A binder for this site has to cover a patch of exposed hydrophobic side chains while accommodating the polar and acidic groups around it. Burying the greasy surface is favorable, but any polar group that loses its water in the process needs a new partner. The site belongs to a DUF4219 domain-containing protein from the fungus Puccinia striiformis, and the sequence used may be just one domain of it.

Target sequence: MADYEAQTGKTNIPLLMETNFLQWSLRMLAYLRHLALSKYVLEPPLLGLAGAAAAAVATKHAEVVHILMNHIHETVFKTVVTPDIAEDPHAIWESIQSRFASASVNNKGRVWLRFM

Starting design, a 93-residue minibinder: DELDVAPIALAAFALHRAVRRSMGEGDPEATRRRARRAYRREARRLPRRQRRLLRRYYREVDRIIRRAAGLSPEDFRAAVRRAFREFLRRLLQ

Co-folded model of the target and the binder:
Amino acid sequence: MADYEAQTGKTNIPLLMETNFLQWSLRMLAYLRHLALSKYVLEPPLLGLAGAAAAAVATKHAEVVHILMNHIHETVFKTVVTPDIAEDPHAIWESIQSRFASASVNNKGRVWLRFM
Amino acid sequence: DELDVAPIALAAFALHRAVRRSMGEGDPEATRRRARRAYRREARRLPRRQRRLLRRYYREVDRIIRRAAGLSPEDFRAAVRRAFREFLRRLLQ
């Protein structure tokens, strides 16, 4: 296996493709958890923040978005990133899950649907 | 054989992020400098064809920053966000 696509942090997370969603998801989440950033993909953004608290959260959101974008293969990038969600790490994460998770979870049942 | 949009989107997001980090400080000249640094850094990483797209986005962002003194902080943030979303919309369609 290629060691990794060295973008920002020398990680062993592959670029997200249709064929590796489960592996990608598990490794990305473990990485974000290691950085104490996993809550920003697992939980909706907090509303009503102001001042320094809002700025700190915005910084973390941008950091996570940058990590996610660096690990999405060009062939799937347009299918999971849209202008409306490009600053929201939770929305990007949910877009990725929505695109691929049912195919991954039900892979045996879905394989022949892809061939139809 | 078509446009690979991921590197351009990443470059634009890095520029957008640099602007956002700076704009809360109320110093438009500092924000201009940081945007220019981010632009130069990201442009070096792009193929020549893609650099032109990033340059157009950078020029739009710089134009907005030059107008920052005439905007409320909220309007400045909205304009910067709108420029980023507009660029992505054109890129990803």

All structures and changes in binding described here come from computation, and none was measured in the lab.

The binder meets the target with two helices. On helix 1, Ala6 and Ala9 lie against the target's Phe77, Leu10 against Met69 and Asn70, and Phe13 against Ala62, Val65, His66 and Met69. Helix 4 runs along the target's Pro83, Asp84 and Ala86. The binder's His16, Arg20 and Arg81 converge on a target loop residue, Glu87. Each round makes a mutation in the incumbent, the best design so far, and is judged against it.

Round 1 tries R89Q on helix 4, where the arginine only grazes the target's Pro83. The variant is predicted to bind worse. Gln89 does pack against Pro83, so the contacts do not explain the decline, although losing a positive charge near an acidic stretch of the target may matter.

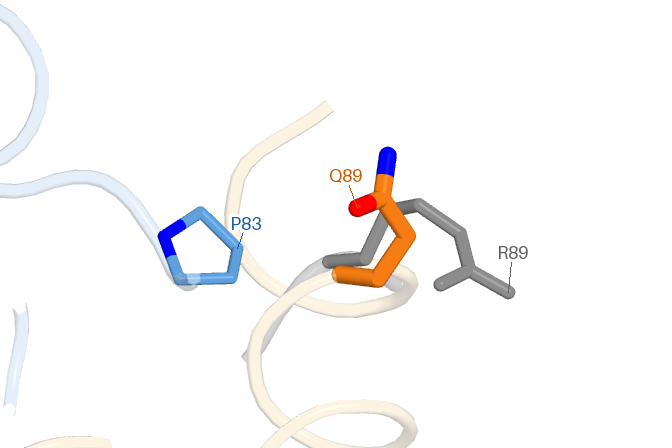
R89Q beside the target's Pro83, with the old side chain in gray, the new one in orange and target residues in blue, as in all the close-ups. In every panel, a dashed line is a polar contact in that particular model; the text follows the consensus of the predictions, so the two can differ.

In round 2, F84Y adds a hydroxyl to a helix 4 ring that rests on the target's Ala86. Predicted binding is worse, and the model cannot place the variant with confidence. The hydroxyl may lack either room or a hydrogen-bonding partner in a spot that accommodates a plain hydrocarbon ring.

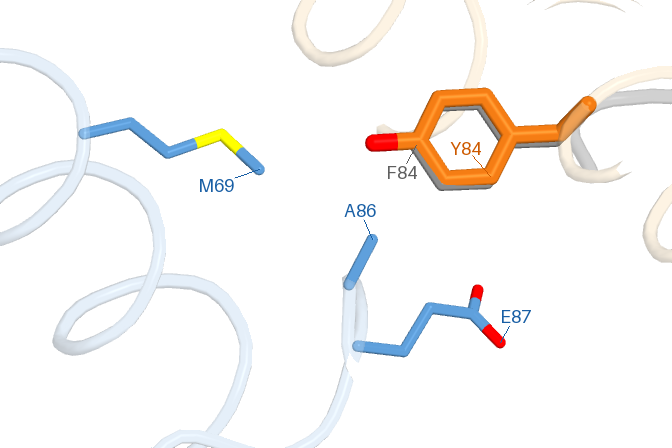
F84Y with the target's Met69, Ala86 and Glu87.

Round 3 moves one residue along with R85Y. The arginine lies against the target's Pro83 and donates a hydrogen bond to the backbone of Asp84. This variant is predicted to bind far worse, with no reliable docked arrangement. A large, rigid tyrosine probably cannot follow the path by which arginine reaches both residues.

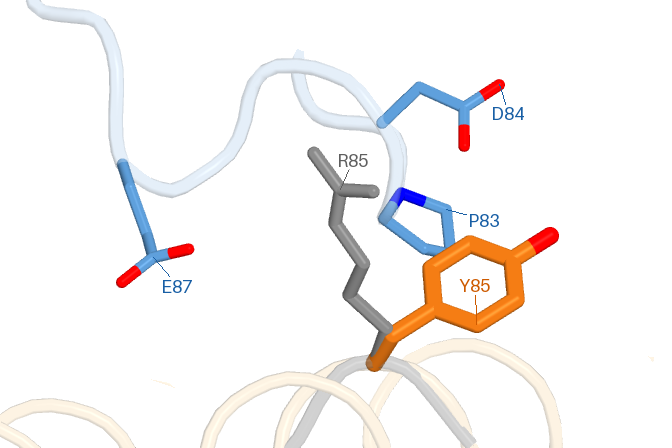
R85Y laid onto the earlier design's pose, with the target's Pro83, Asp84 and Glu87.

Round 4 turns to helix 1 with L10F, replacing the leucine that packs on the target's Met69 and Asn70. The prediction is for far worse binding, and the binder's position becomes uncertain. Phenylalanine is also hydrophobic, so shape is the likelier problem: its broad ring may not fit between the two helices.

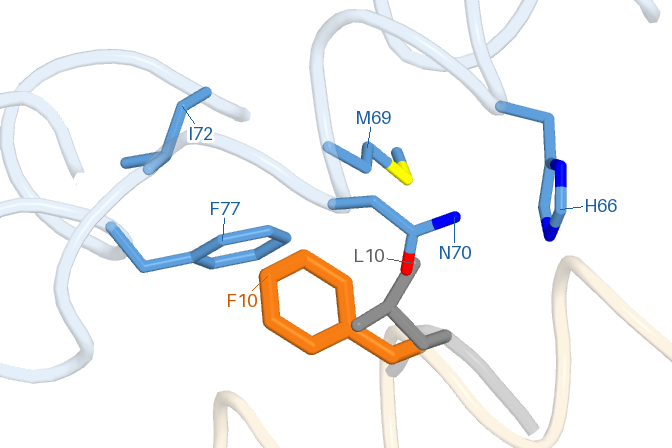
L10F with the target's His66, Met69, Asn70, Ile72 and Phe77.

R81S, in round 5, shortens a helix 4 arginine that forms a salt bridge with the target's Glu87. The variant is expected to bind worse. Ser81 still hydrogen-bonds to Glu87, but a neutral hydroxyl is probably a poor substitute for a charge. Elsewhere, the binder's Arg17 and Arg89 gain packing on His66 and Pro83, while His16 and Leu92 lose theirs on Glu87 and Phe77.

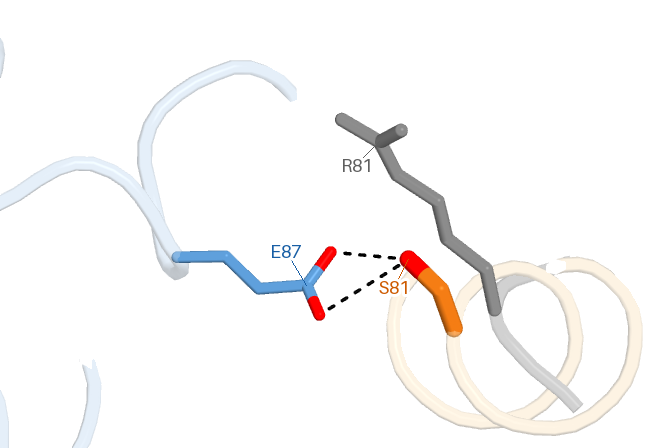
R81S with the target's Glu87.

Round 6 tests L10N, again at the leucine lying on the target's Met69 and Asn70. It is predicted to bind far worse, and no trustworthy complex emerges. Asparagine is close to leucine in size but polar, and burying its amide against methionine is likely to be costly. Together with L10F, this suggests that both shape and hydrophobicity matter here.

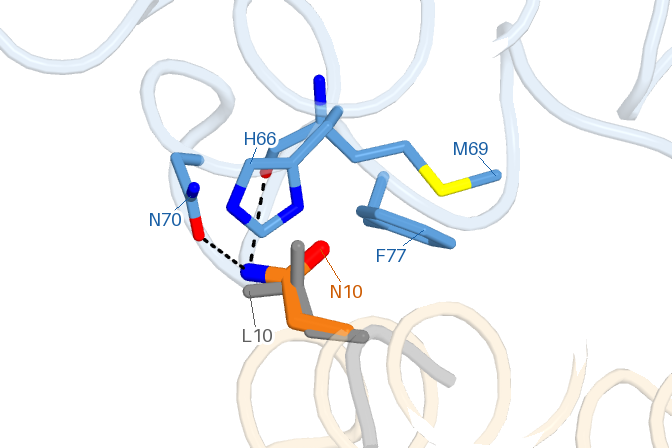
L10N with the target's His66, Met69, Asn70 and Phe77.

Round 7 brings A6K, near the start of helix 1, where the alanine touches only the target's Phe77. The variant is predicted to bind far better and becomes the incumbent. Lys6 keeps the Phe77 contact, adds packing on Asn70 and Glu74, and hydrogen-bonds to the backbone of Asn70 and Ile72. These lie where a target helix gives way to a loop, a place that often leaves carbonyl oxygens unpaired. Lysine probably suits it because its hydrocarbon stem can rest on the ring while its charged tip reaches those oxygens.

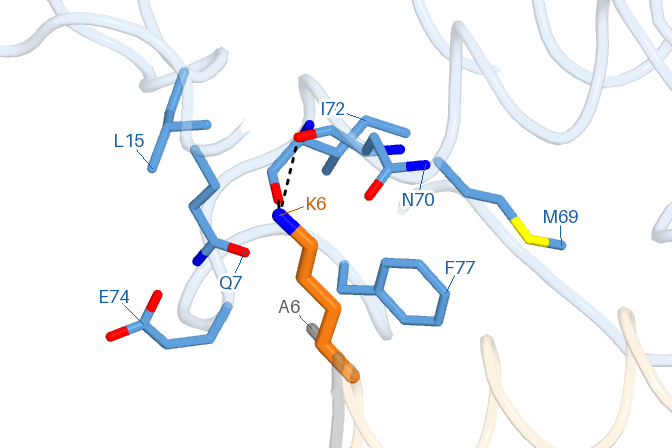
A6K with the target's Leu15, Met69, Asn70, Ile72, Glu74 and Phe77.

With Lys6 carried forward, round 8 tries R85I. In this incumbent, the arginine's steady contact is its packing on the target's Pro83. Computed binding gets worse. Ile85 only brushes Pro83 and Asp84, and although the binder's Arg89 and Leu92 now settle on Pro83, they do not make up the difference. A short, branched side chain with no polar end seems ill suited to this edge.

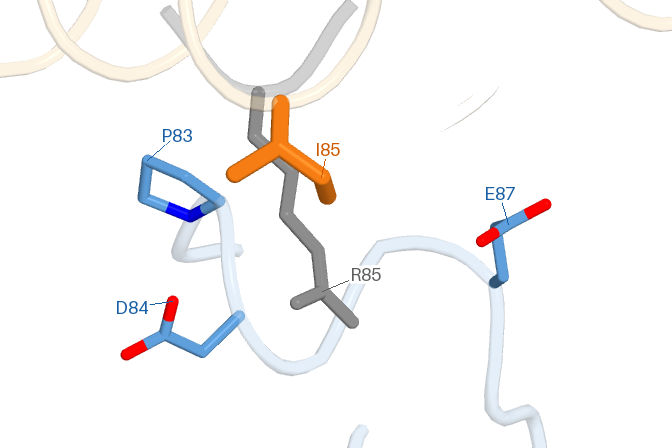
R85I with the target's Pro83, Asp84 and Glu87.

Round 9 makes R17T on helix 1, where the arginine packs against the target's Ala62. The variant is predicted to bind better, so Thr17 joins Lys6 in the incumbent. The threonine hardly reaches Ala62, and no new contact accounts for the gain. Perhaps the long arginine was crowded, or paid a price for being held still without a salt bridge in return.

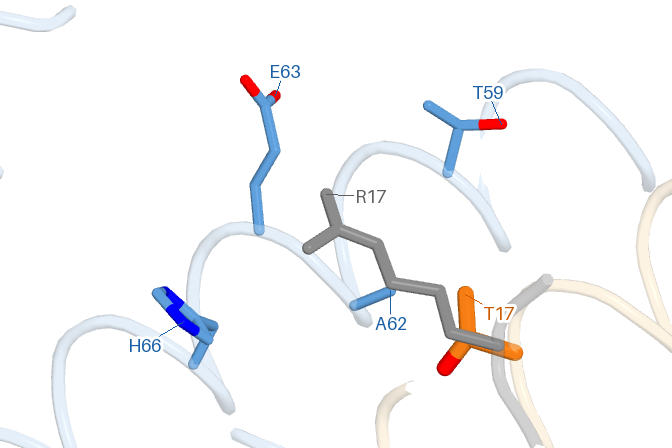
R17T with the target's Thr59, Ala62, Glu63 and His66.

In round 10, R20Q removes the helix 1 salt bridge to the target's Glu87. Predicted binding is about the same, and the incumbent stays. Gln20 makes only glancing contact with Glu87, but the binder's Arg85 now forms a salt bridge to it. That substitute may explain why the loss is tolerated.

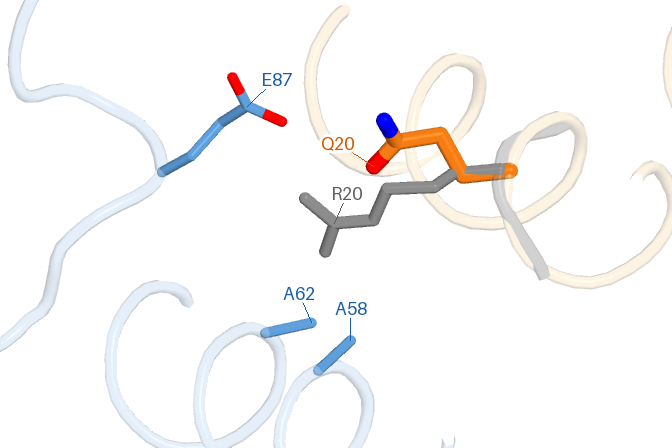
R20Q with the target's Ala58, Ala62 and Glu87.

Round 11 tries R21L at the neighboring helix 1 arginine, which just skims the target's Thr59. This one is predicted to bind worse. Leu21 only skims Ala58 and Thr59, while the binder's Arg81 adds packing on Glu87. The contacts offer no clear cause, but a leucine at the rim may stay exposed to water, burying too little to repay the lost charge.

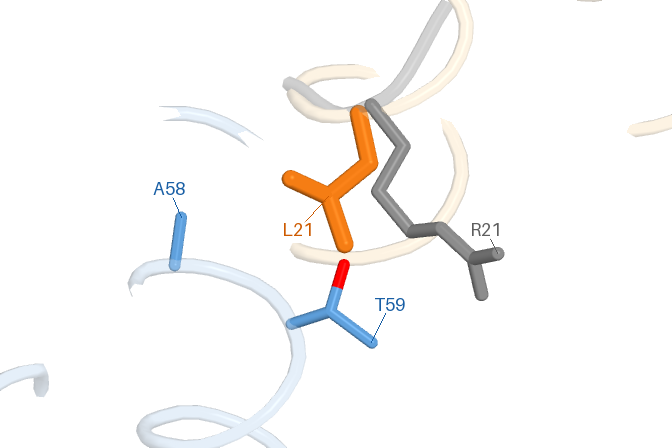
R21L with the target's Ala58 and Thr59.

Round 12 makes L71A in a binder loop, where the leucine has no lasting contact with the target. Binding is predicted to be essentially unchanged, and the mutation is not kept. The alanine makes no steady contact either, consistent with a position outside the interface.

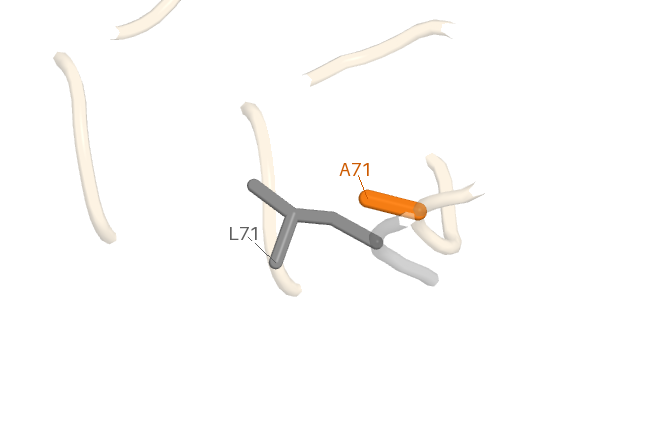
L71A, with no target residue close enough to be drawn.

R81N, in round 13, revisits the helix 4 arginine paired with the target's Glu87. The model predicts worse binding. Asn81 scarcely touches the glutamate; the binder's Phe13 gains packing on Glu87, and Arg85 loses its packing on Pro83. Serine and asparagine both fall short here, which suggests that the position needs arginine's reach, its charge or both.

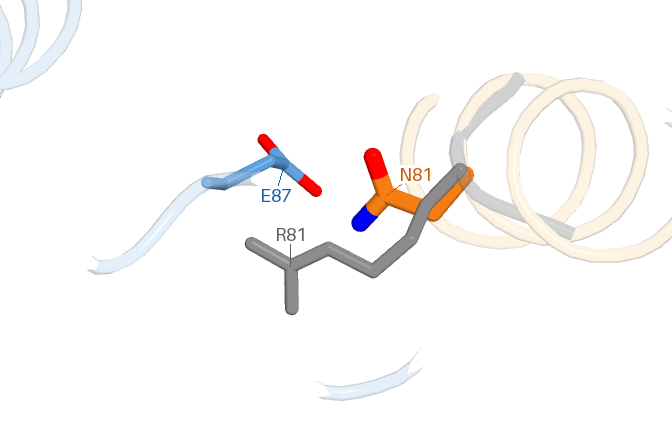
R81N with the target's Glu87.

Round 14 tests L88N, at a helix 4 leucine resting on the target's Pro83. The variant is expected to bind worse. Asn88 still packs on the proline, and the binder's Leu92 gains Val81 and Pro83 as Arg85 loses Pro83. Touching is evidently not enough: a proline ring offers an amide no hydrogen bond, so a nonpolar partner probably serves it better.

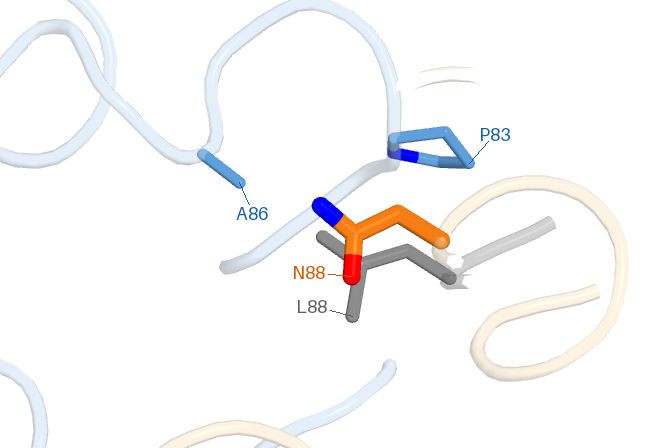
L88N with the target's Pro83 and Ala86.

In round 15, A9D replaces a helix 1 alanine that sits against the target's Phe77. It is predicted to bind far worse, and the model finds no convincing placement. Aspartate is both larger and charged, and pressing a carboxylate against an aromatic ring would strip away its water without supplying a partner.

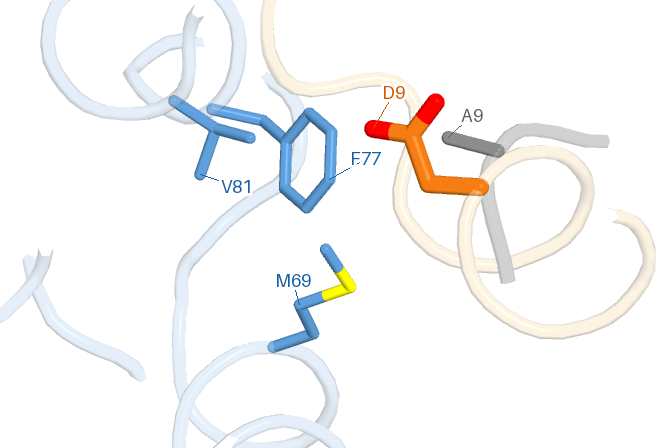
A9D laid onto the earlier design's pose, with the target's Met69, Phe77 and Val81.

Round 16 tries R85H, with the arginine here packing on the target's Pro83 and hydrogen-bonding to the Asp84 backbone. Predicted binding holds about level, so the incumbent keeps its arginine. His85 also packs on Pro83 and hydrogen-bonds to Asp84. It apparently does both jobs, where tyrosine may be too long and isoleucine has no polar group to offer.

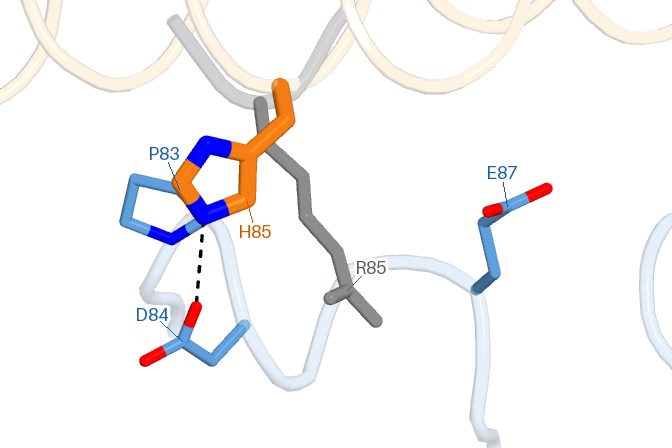
R85H with the target's Pro83, Asp84 and Glu87.

Round 17 makes K6A, taking away the lysine that packs on the target's Asn70 and Phe77 and bonds to the backbone of Asn70 and Ile72. The variant is predicted to bind worse. Ala6 retains only Phe77, while the binder's Phe13 picks up Glu87 and Leu92 trades Thr82 for Val81. The reversal supports the view that lysine's longer reach matters, even with Thr17 in place.

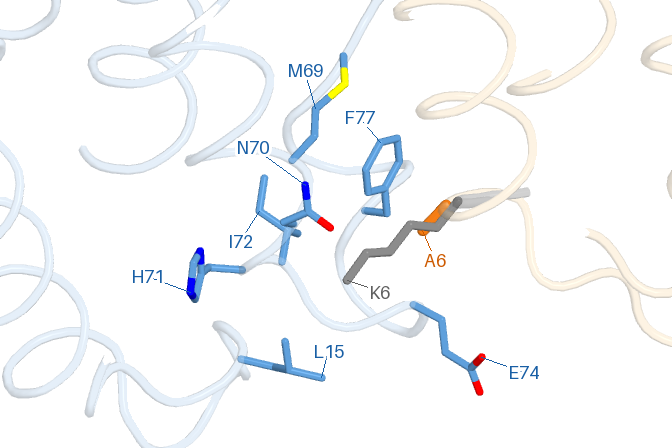
K6A with the target's Leu15, Met69, Asn70, His71, Ile72, Glu74 and Phe77.

Round 18 tests L10M at the leucine packed on the target's Met69 and Asn70. The prediction shows little difference, and leucine stays. Met10 keeps both contacts, and the binder's Lys6 gains a hydrogen bond to the Met69 backbone. Nonpolar and flexible, methionine can probably fill leucine's space in a way that neither phenylalanine nor asparagine can.

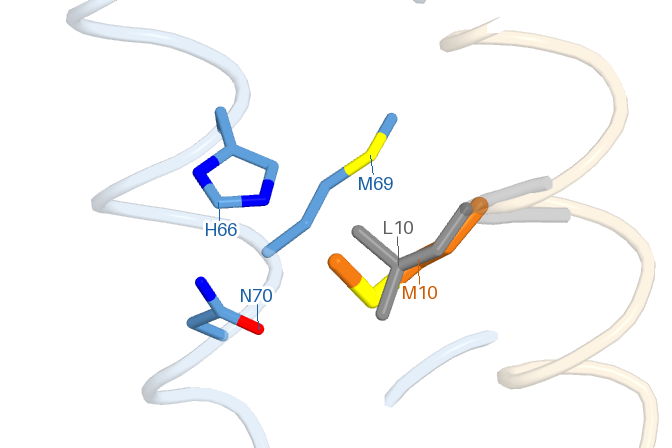
L10M with the target's His66, Met69 and Asn70.

In round 19, K6R swaps one basic residue for another at the position that contacts the target's Asn70, Ile72 and Phe77. The variant is predicted to bind about as well, and the incumbent stands. Arg6 keeps the Ile72 backbone hydrogen bond and the Phe77 packing, though it lets go of Asn70. A long stem with a positive, hydrogen-bonding tip appears to be the useful feature.

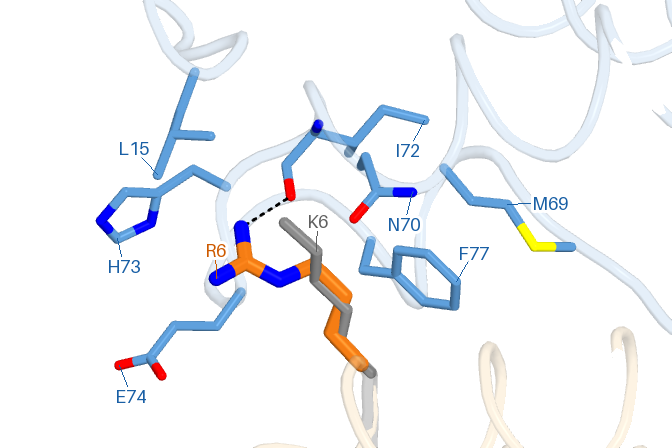
K6R with the target's Leu15, Met69, Asn70, Ile72, His73, Glu74 and Phe77.

The best design overall is A6K/R17T, which has a confidently modelled interface and is predicted to bind far better than the starting design.

Final sequence: DELDVKPIALAAFALHTAVRRSMGEGDPEATRRRARRAYRREARRLPRRQRRLLRRYYREVDRIIRRAAGLSPEDFRAAVRRAFREFLRRLLQ

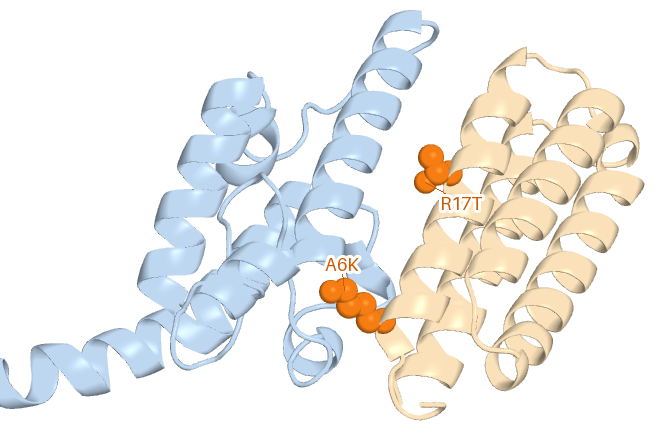
The final complex, with the target in pale blue, the binder in pale orange and the changed side chains, Lys6 and Thr17, as orange spheres.

For this target, the predictions favor a snug nonpolar center with polar side chains reaching to partners around it. Binder position 9 does best with a small alanine against the target's Phe77, position 10 with leucine or methionine on Met69, position 84 with phenylalanine on Ala86, and position 88 with leucine on Pro83. Phe13 and Leu92 also pack in the modelled interface, though neither was varied.

Around that center, the predictions favor lysine or arginine at binder position 6 to reach the target backbone near Ile72, arginine at 81 to pair with Glu87, and arginine or histidine at 85 to engage Pro83 and Asp84. Threonine is preferred to arginine at 17, and position 20 tolerates glutamine, perhaps because another arginine can step in. The changes to avoid are polar or charged groups in the nonpolar center, large rings at 10 or 85, and giving up the arginines at 21 and 89 for leucine and glutamine, even though they make little direct contact.